# Nanobody mutations against a Eubacteriales helix-turn-helix regulator

The nanobody covers a surface made of an N-terminal helix, a stretch of loop and short helix, and a later helix on its target, a helix-turn-helix transcriptional regulator from Eubacteriales. The structures and binding effects described here may be plausible, but all are computed rather than measured.

Target sequence: MEFNERLRYLIDCEEIKIKDLAPKLCLSASTLSNYTQGIREPDYDTLRRIADYFGVSIDYLLGHKSPVTDDERQLLALFRSFTPSQRRLLLEQAELLTHYKIKLDD

Starting nanobody: EVQLVESGGGLVQPGGSLTLSCAASGFIFSIYTMAWYRQAPGKKRELVAGINSRGGTHYMDSVKGRFTISRDNAKNSVYLQMNSLRAEDTAVYYCAASNPSFGPHEYWGQGTLVTVSS

Numbering is sequential along each chain, without an antibody scheme. At the start, the binder's CDR3 runs along target residues Gly55 to Lys65 and onto the later helix, CDR2 meets the N-terminal helix, and CDR1 touches both of these helices. Each variant is made from and compared with the working design, the best so far, and its mutations carry forward only where stated.

## P100G and P104D

Following P100G and P104D, the complex shows severely impaired predicted binding. Binder Pro100 rests on target Val56 and Tyr60 and hydrogen-bonds through its backbone to Ser57, while binder Pro104 lies against target Asp59, Tyr60 and Gly63 to Lys65. The variant has no reliable pose. Removing both rings may cost packing and loosen CDR3.

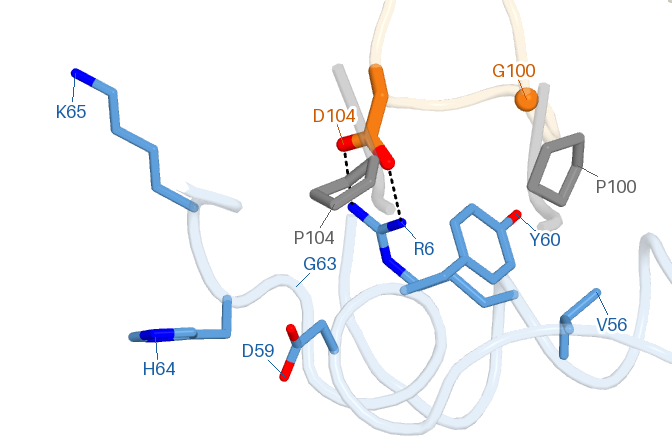
P100G and P104D near target Val56, Tyr60 and His64, with old side chains gray, new ones orange and target residues blue. Throughout, dashed lines are the polar contacts of just the one model drawn; only those that persist from model to model count as bonds in the text.

## F102W and G103R

The short version for F102W and G103R: much worse binding is expected. Binder Phe102 covers target Arg73, Leu76, Ala77 and Arg80, and the backbone of binder Gly103 hydrogen-bonds to target Ser57. The variant cannot be placed with confidence, perhaps because two enlarged neighbors overfill the space.

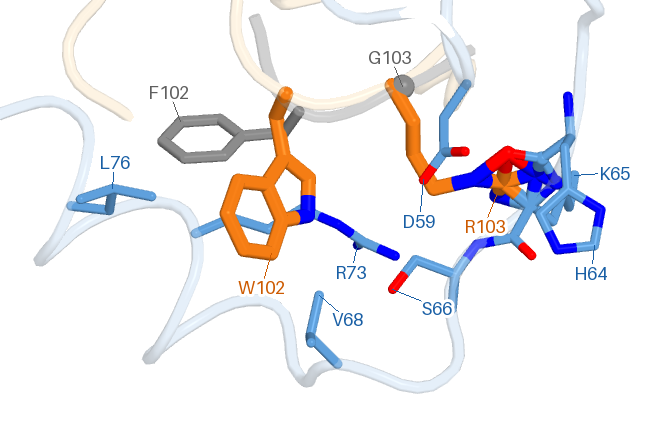
F102W and G103R near target Asp59, Ser66, Arg73 and Leu76.

## F102M and G103A

The model says F102M with G103A weakens the interface. Binder Met102 keeps target Arg73 and Leu76 but lets go of Ala77 and Arg80. It takes over the backbone bond to target Ser57 from position 103, where alanine now meets target Asp59 and Ser66. Binder Pro100 and Ser101 also lose hydrogen bonding, suggesting a less well seated loop.

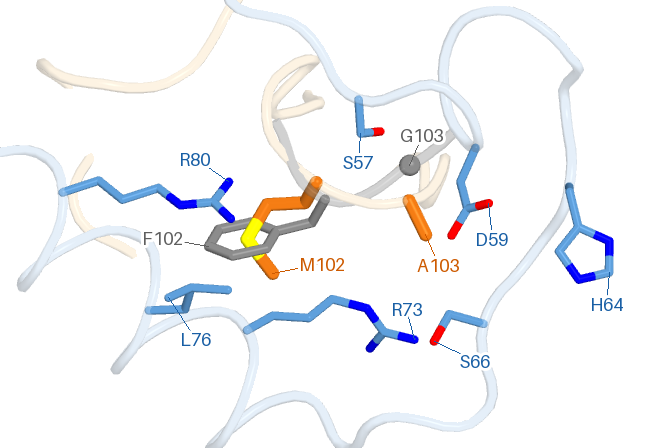
F102M and G103A near target Ser57, Asp59, Arg73 and Leu76.

## N52Y and P104Q

Following N52Y and P104Q, predicted binding falls sharply. Binder Asn52 only grazes target Cys13 and Glu14, whereas binder Pro104 nestles against the target's central loop. No dependable pose emerges, so the cause could be the bulky tyrosine, the missing proline or both.

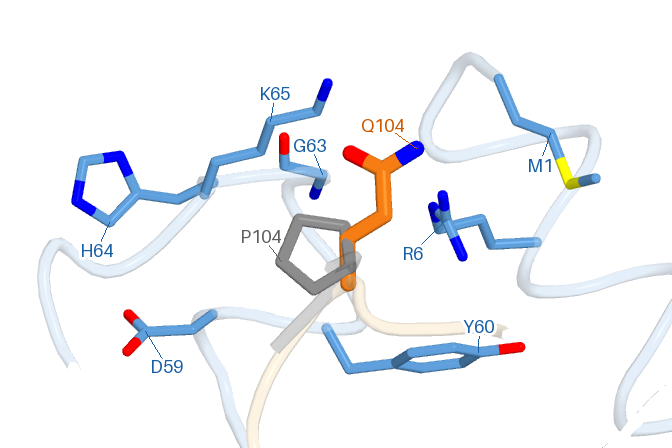
P104Q near target Asp59, Tyr60, His64 and Lys65.

## F102L and H105Q

The short version for F102L and H105Q: better predicted binding. Binder Leu102 retains target Arg73, Leu76 and Ala77 but leaves Arg80, to which binder Ser101 now hydrogen-bonds instead of target Gly55. Binder Gln105 keeps histidine's contact with target Arg73, adds Lys65 and bonds to the Ser66 backbone. A flexible amide plausibly suits that loop, though neither mutation is tested alone. Both enter the working design.

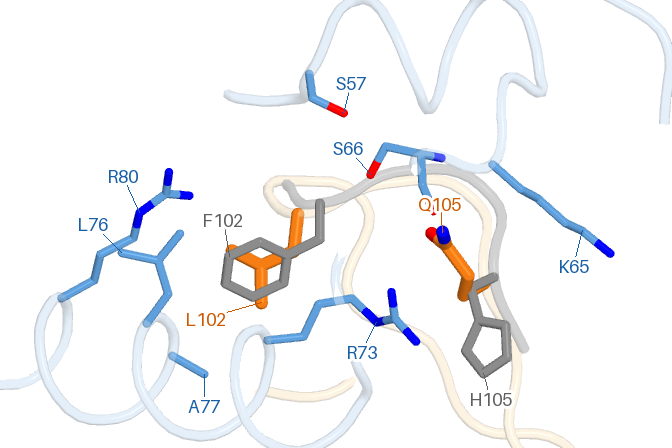
F102L and H105Q near target Lys65, Ser66, Arg73 and Leu76.

## S98F and Y107W

The model says S98F with Y107W strengthens the interface. Binder Ser98 has no lasting contact, but Phe98 reaches target Tyr9 and Tyr60, whose rings are natural partners for another aromatic. Binder Trp107 still leans on target Asp70, now hydrogen-bonds to it and extends to Gln74. Binder Thr33 also gains a bond to target Tyr9, and binder Asn52 settles against target Cys13. The gain belongs to the pair, and both carry forward.

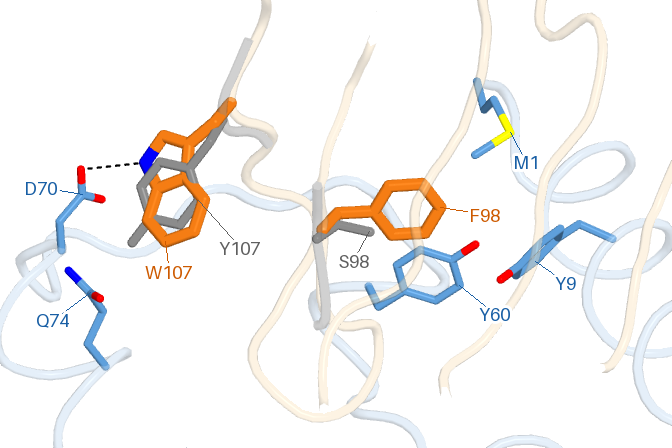
S98F and Y107W near target Tyr9, Tyr60, Asp70 and Gln74.

## S101K

Following S101K, the complex shows greatly impaired binding in the prediction. Binder Ser101 hydrogen-bonds to target Arg80 through both backbone and side chain. Lysine bonds instead to the backbone of target Phe54 and Gly55, and the pose shifts, breaking the bond from binder Thr33 to target Tyr9. A long, positive side chain is probably a poor neighbor for the arginine.

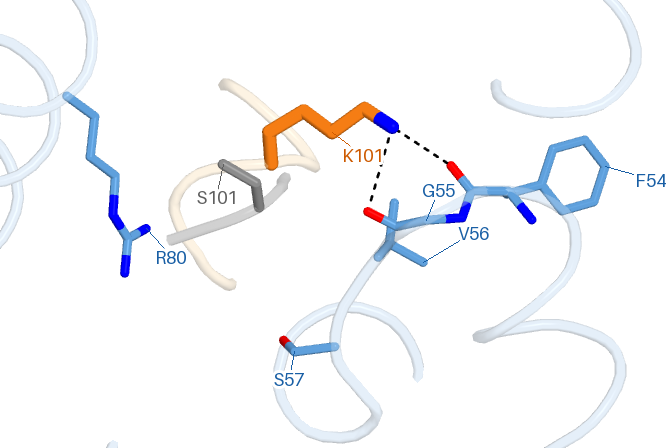
S101K near target Phe54, Gly55 and Arg80.

## Q105N and W107Y

In short, Q105N with W107Y is expected to bind much worse. Both new residues hydrogen-bond to target Asp70, but position 105 gives up target Lys65, Ser66 and Arg73, and position 107 loses its packing. The nanobody moves, and its Arg54 loses a salt bridge to target Glu14. Asparagine may be too short to reach glutamine's partners.

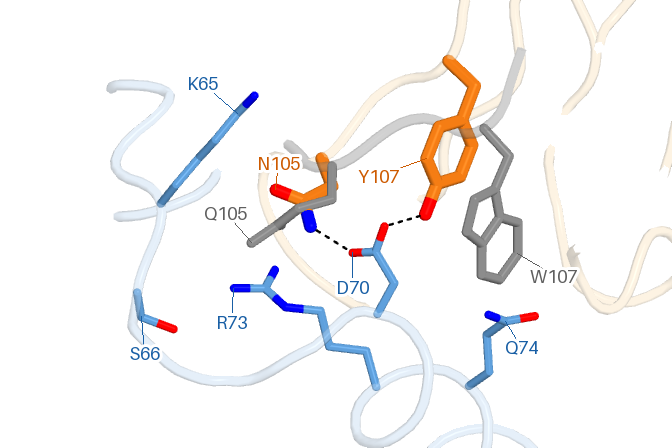
Q105N and W107Y near target Ser66, Asp70, Arg73 and Gln74.

## L102D and Q105E

The model says L102D with Q105E greatly weakens the interface. Binder Glu105 preserves glutamine's contacts and adds a salt bridge to target Arg73. Binder Asp102, however, hardly engages the helix that leucine covers, and binder Ser101 loses a bond to target Arg80. A charge on this largely nonpolar patch probably costs more than the salt bridge returns.

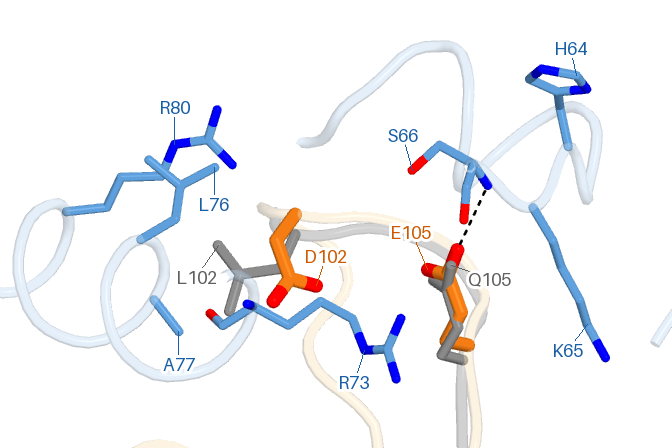
L102D and Q105E near target Lys65, Arg73, Leu76 and Arg80.

## L102V

Following L102V, predicted binding is about unchanged. Valine holds target Leu76 and Ala77 but not Arg73, and binder Ser101 loses a bond to target Arg80. New packing of binder Ile31 on target Leu78 and binder Tyr32 on target Ala77 may compensate. The working design keeps leucine.

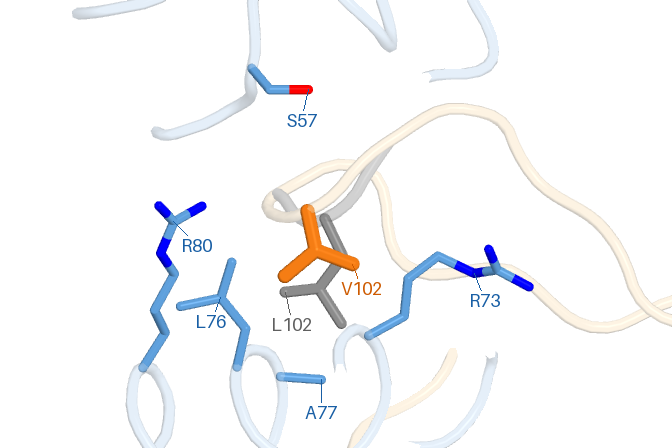
L102V near target Arg73, Leu76 and Ala77.

## P100Q and G103F

The short version for P100Q and G103F: far worse predicted binding. Binder Pro100 fits against target Val56, Ser57 and Tyr60, while binder Gly103 at this stage only skims the surface. No trustworthy pose is found. Glycine's light contact need not mean spare room, since the loop may depend on its small size or unusual backbone angles.

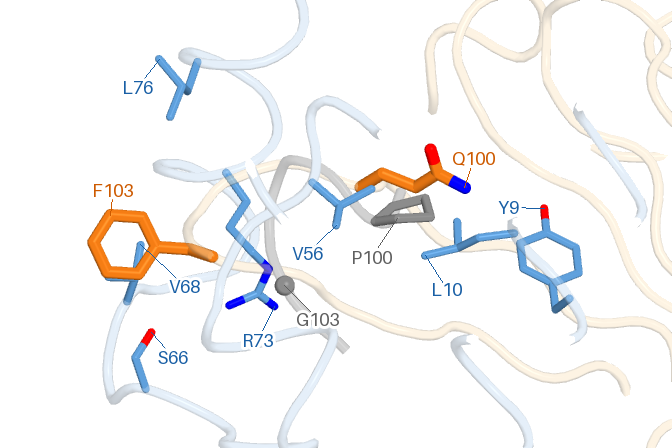
P100Q and G103F laid onto the earlier design's pose, near target Tyr9, Val56, Ser66 and Arg73.

## G50D

According to the model, G50D badly weakens the interface. Binder Gly50 scarcely reaches target Tyr9, whereas aspartate packs against it and hydrogen-bonds to it. Yet the pose shifts, binder Thr33 loses its hold on that tyrosine, and binder Ile31 leaves target Ala77. The new contact appears to displace a better arrangement.

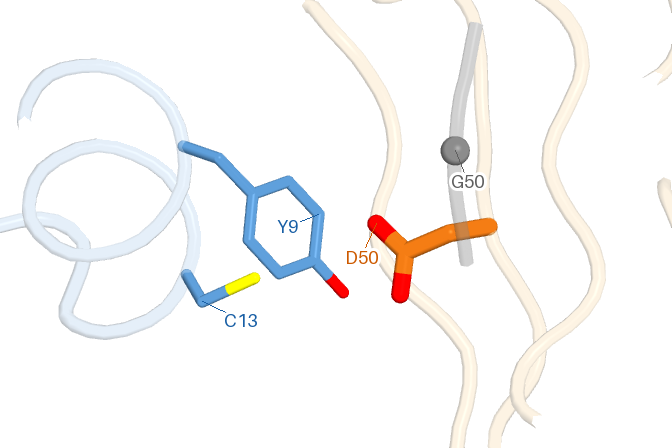
G50D near target Tyr9 and Cys13.

## T33V

Following T33V, the complex shows much poorer predicted binding. Binder Thr33 both packs against target Tyr9 and hydrogen-bonds to it, while valine makes only glancing contact. The two side chains are similar in size, with a methyl replacing a hydroxyl, which points to the polar group as the important feature.

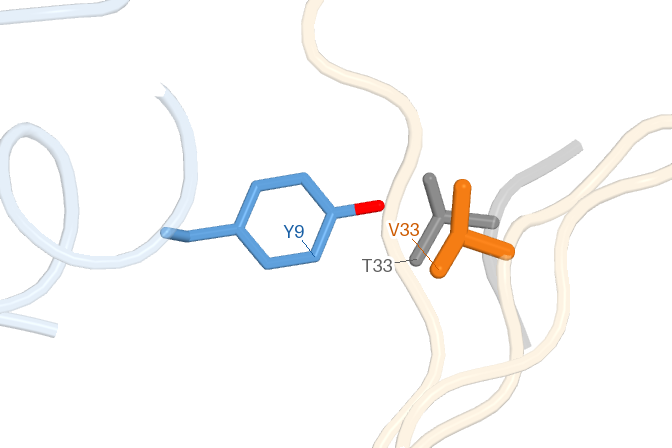
T33V beside target Tyr9.

## N52Y and Q105H

For N52Y and Q105H, the short version is much worse expected binding. Binder Asn52 rests on target Cys13, and binder Gln105 engages target Lys65, Ser66 and Arg73. The variant's placement is too uncertain to give contacts. Histidine is accommodated in the starting design, and both Tyr52 variants lack a reliable pose, so the tyrosine is suspect, though never isolated.

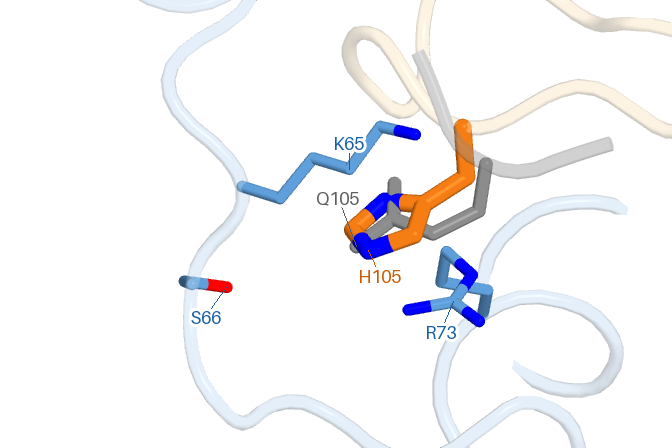
Q105H near target Lys65, Ser66 and Arg73.

## R54K and F98P

The model says R54K with F98P severely weakens the interface. Binder Arg54 pairs with target Glu14, and binder Phe98 lies against target Tyr9 and Tyr60. No convincing pose remains. Lysine keeps the charge, whereas proline removes the aromatic ring and constrains the backbone, making it the likelier but unproven cause.

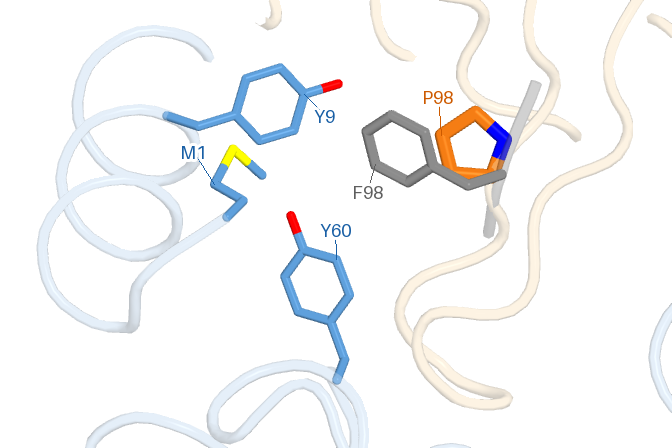
F98P near target Met1, Tyr9 and Tyr60.

## T33D

Following T33D, the complex shows improved predicted binding. Like threonine, binder Asp33 packs against target Tyr9 and hydrogen-bonds to it, so these contacts alone do not explain the gain. A carboxylate may accept a stronger bond from the tyrosine hydroxyl, consistent with the poor result for valine. Asp33 joins the working design.

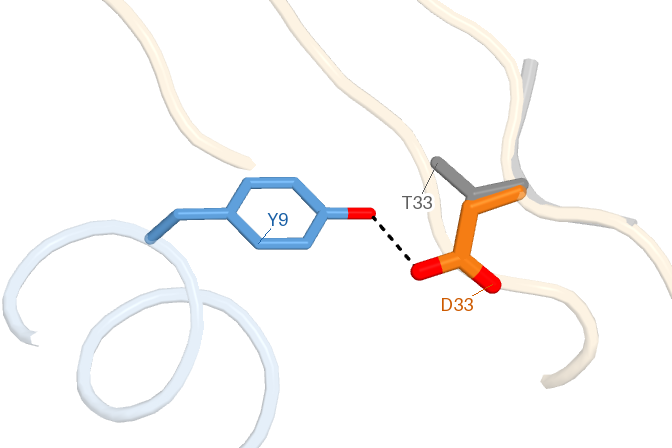
T33D beside target Tyr9.

## P100F

The short version for P100F: much worse computed binding. Phenylalanine keeps target Val56 and Tyr60 and adds Tyr9 and Leu10, but proline's backbone bonds to target Ser57 disappear. Binder Gln105 also loses its bond to target Ser66. The extra packing seems to come at the expense of the loop's fit.

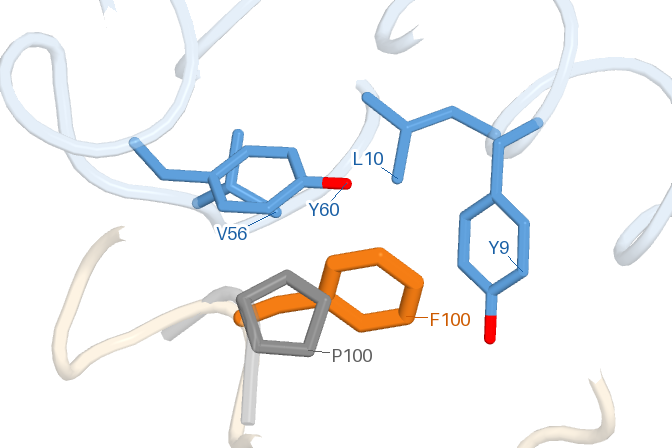
P100F near target Tyr9, Leu10, Val56 and Tyr60.

## L102Y and P104D

The model says L102Y with P104D weakens the interface. Binder Tyr102 keeps leucine's partners and bonds to the backbone of target Arg73. Binder Asp104 gains a salt bridge to target Arg6 and a backbone bond to His64, but of proline's packing retains only Gly63. Binder Ser101 loses a bond to target Arg80. The added polar contacts apparently fail to cover these losses.

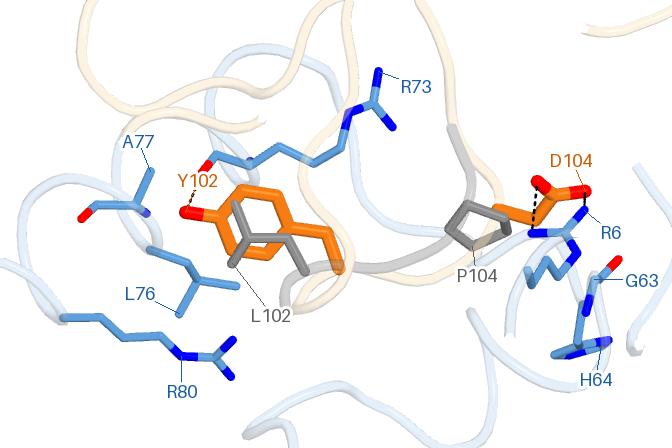
L102Y and P104D near target Arg6, His64, Arg73 and Leu76.

## I31T and P100L

Following I31T and P100L, predicted binding is heavily impaired. Binder Ile31 sits on target Ala77, which threonine merely brushes, and binder Leu102 loses that alanine too. Binder Leu100 keeps proline's contacts, including the bonds to target Ser57, and adds target Tyr9. Uncovering the alanine or losing proline's rigidity could each be responsible.

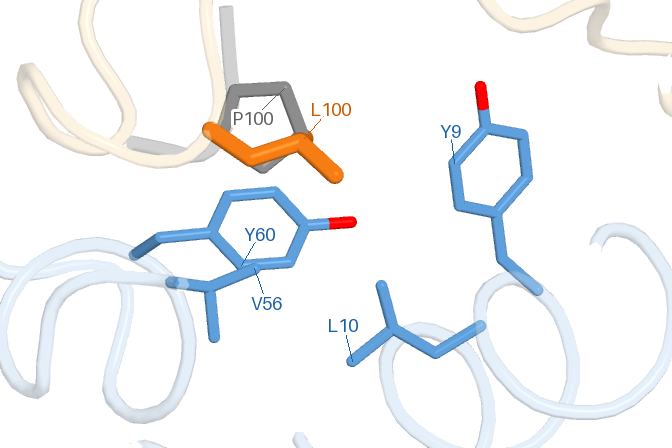
P100L near target Tyr9, Leu10, Val56 and Tyr60.

## T33D, S98F, F102L, H105Q and Y107W together

The best design overall carries these five mutations. Its interface is confidently modelled, and it is predicted to bind far better than the starting nanobody.

Final sequence: EVQLVESGGGLVQPGGSLTLSCAASGFIFSIYDMAWYRQAPGKKRELVAGINSRGGTHYMDSVKGRFTISRDNAKNSVYLQMNSLRAEDTAVYYCAAFNPSLGPQEWWGQGTLVTVSS

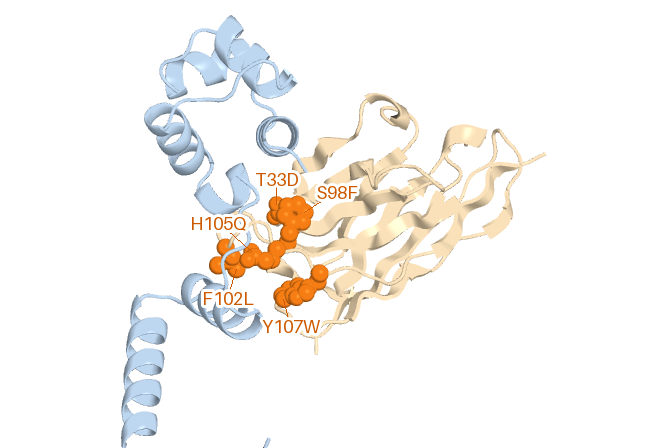
The whole final complex, with the target pale blue, the binder pale orange and side chains that differ from the start as orange spheres.

## What this target wants from a binder

The predictions favor a CDR3 that keeps Pro100, Gly103 and Pro104, with backbone bonds to target Ser57 and close packing around Tyr60. On the later helix, they favor a modest hydrophobic residue, leucine or valine, at binder position 102 over target Leu76 and Ala77, with binder Ile31 nearby and binder Ser101 facing target Arg80. Paired mutations support binder Gln105 at the target Ser66 backbone, binder Trp107 at target Asp70 and Gln74, and binder Phe98 against target Tyr9 and Tyr60.

On the N-terminal helix, they favor a hydrogen-bond partner for target Tyr9 at binder position 33, aspartate being the best tried, and glycine at binder position 50. Binder Asn52, Arg54 and His58 meet target Cys13, Glu14 and Asp12, respectively.

The predictions argue against valine at binder position 33, aspartate at 50, phenylalanine at 100 and lysine at 101. From paired mutations, and so less certainly, they also discourage tyrosine at 52, aspartate at 102 and replacing Phe98, Gly103 or Pro104. A new contact rarely appears to pay when it disturbs the seating of these loops.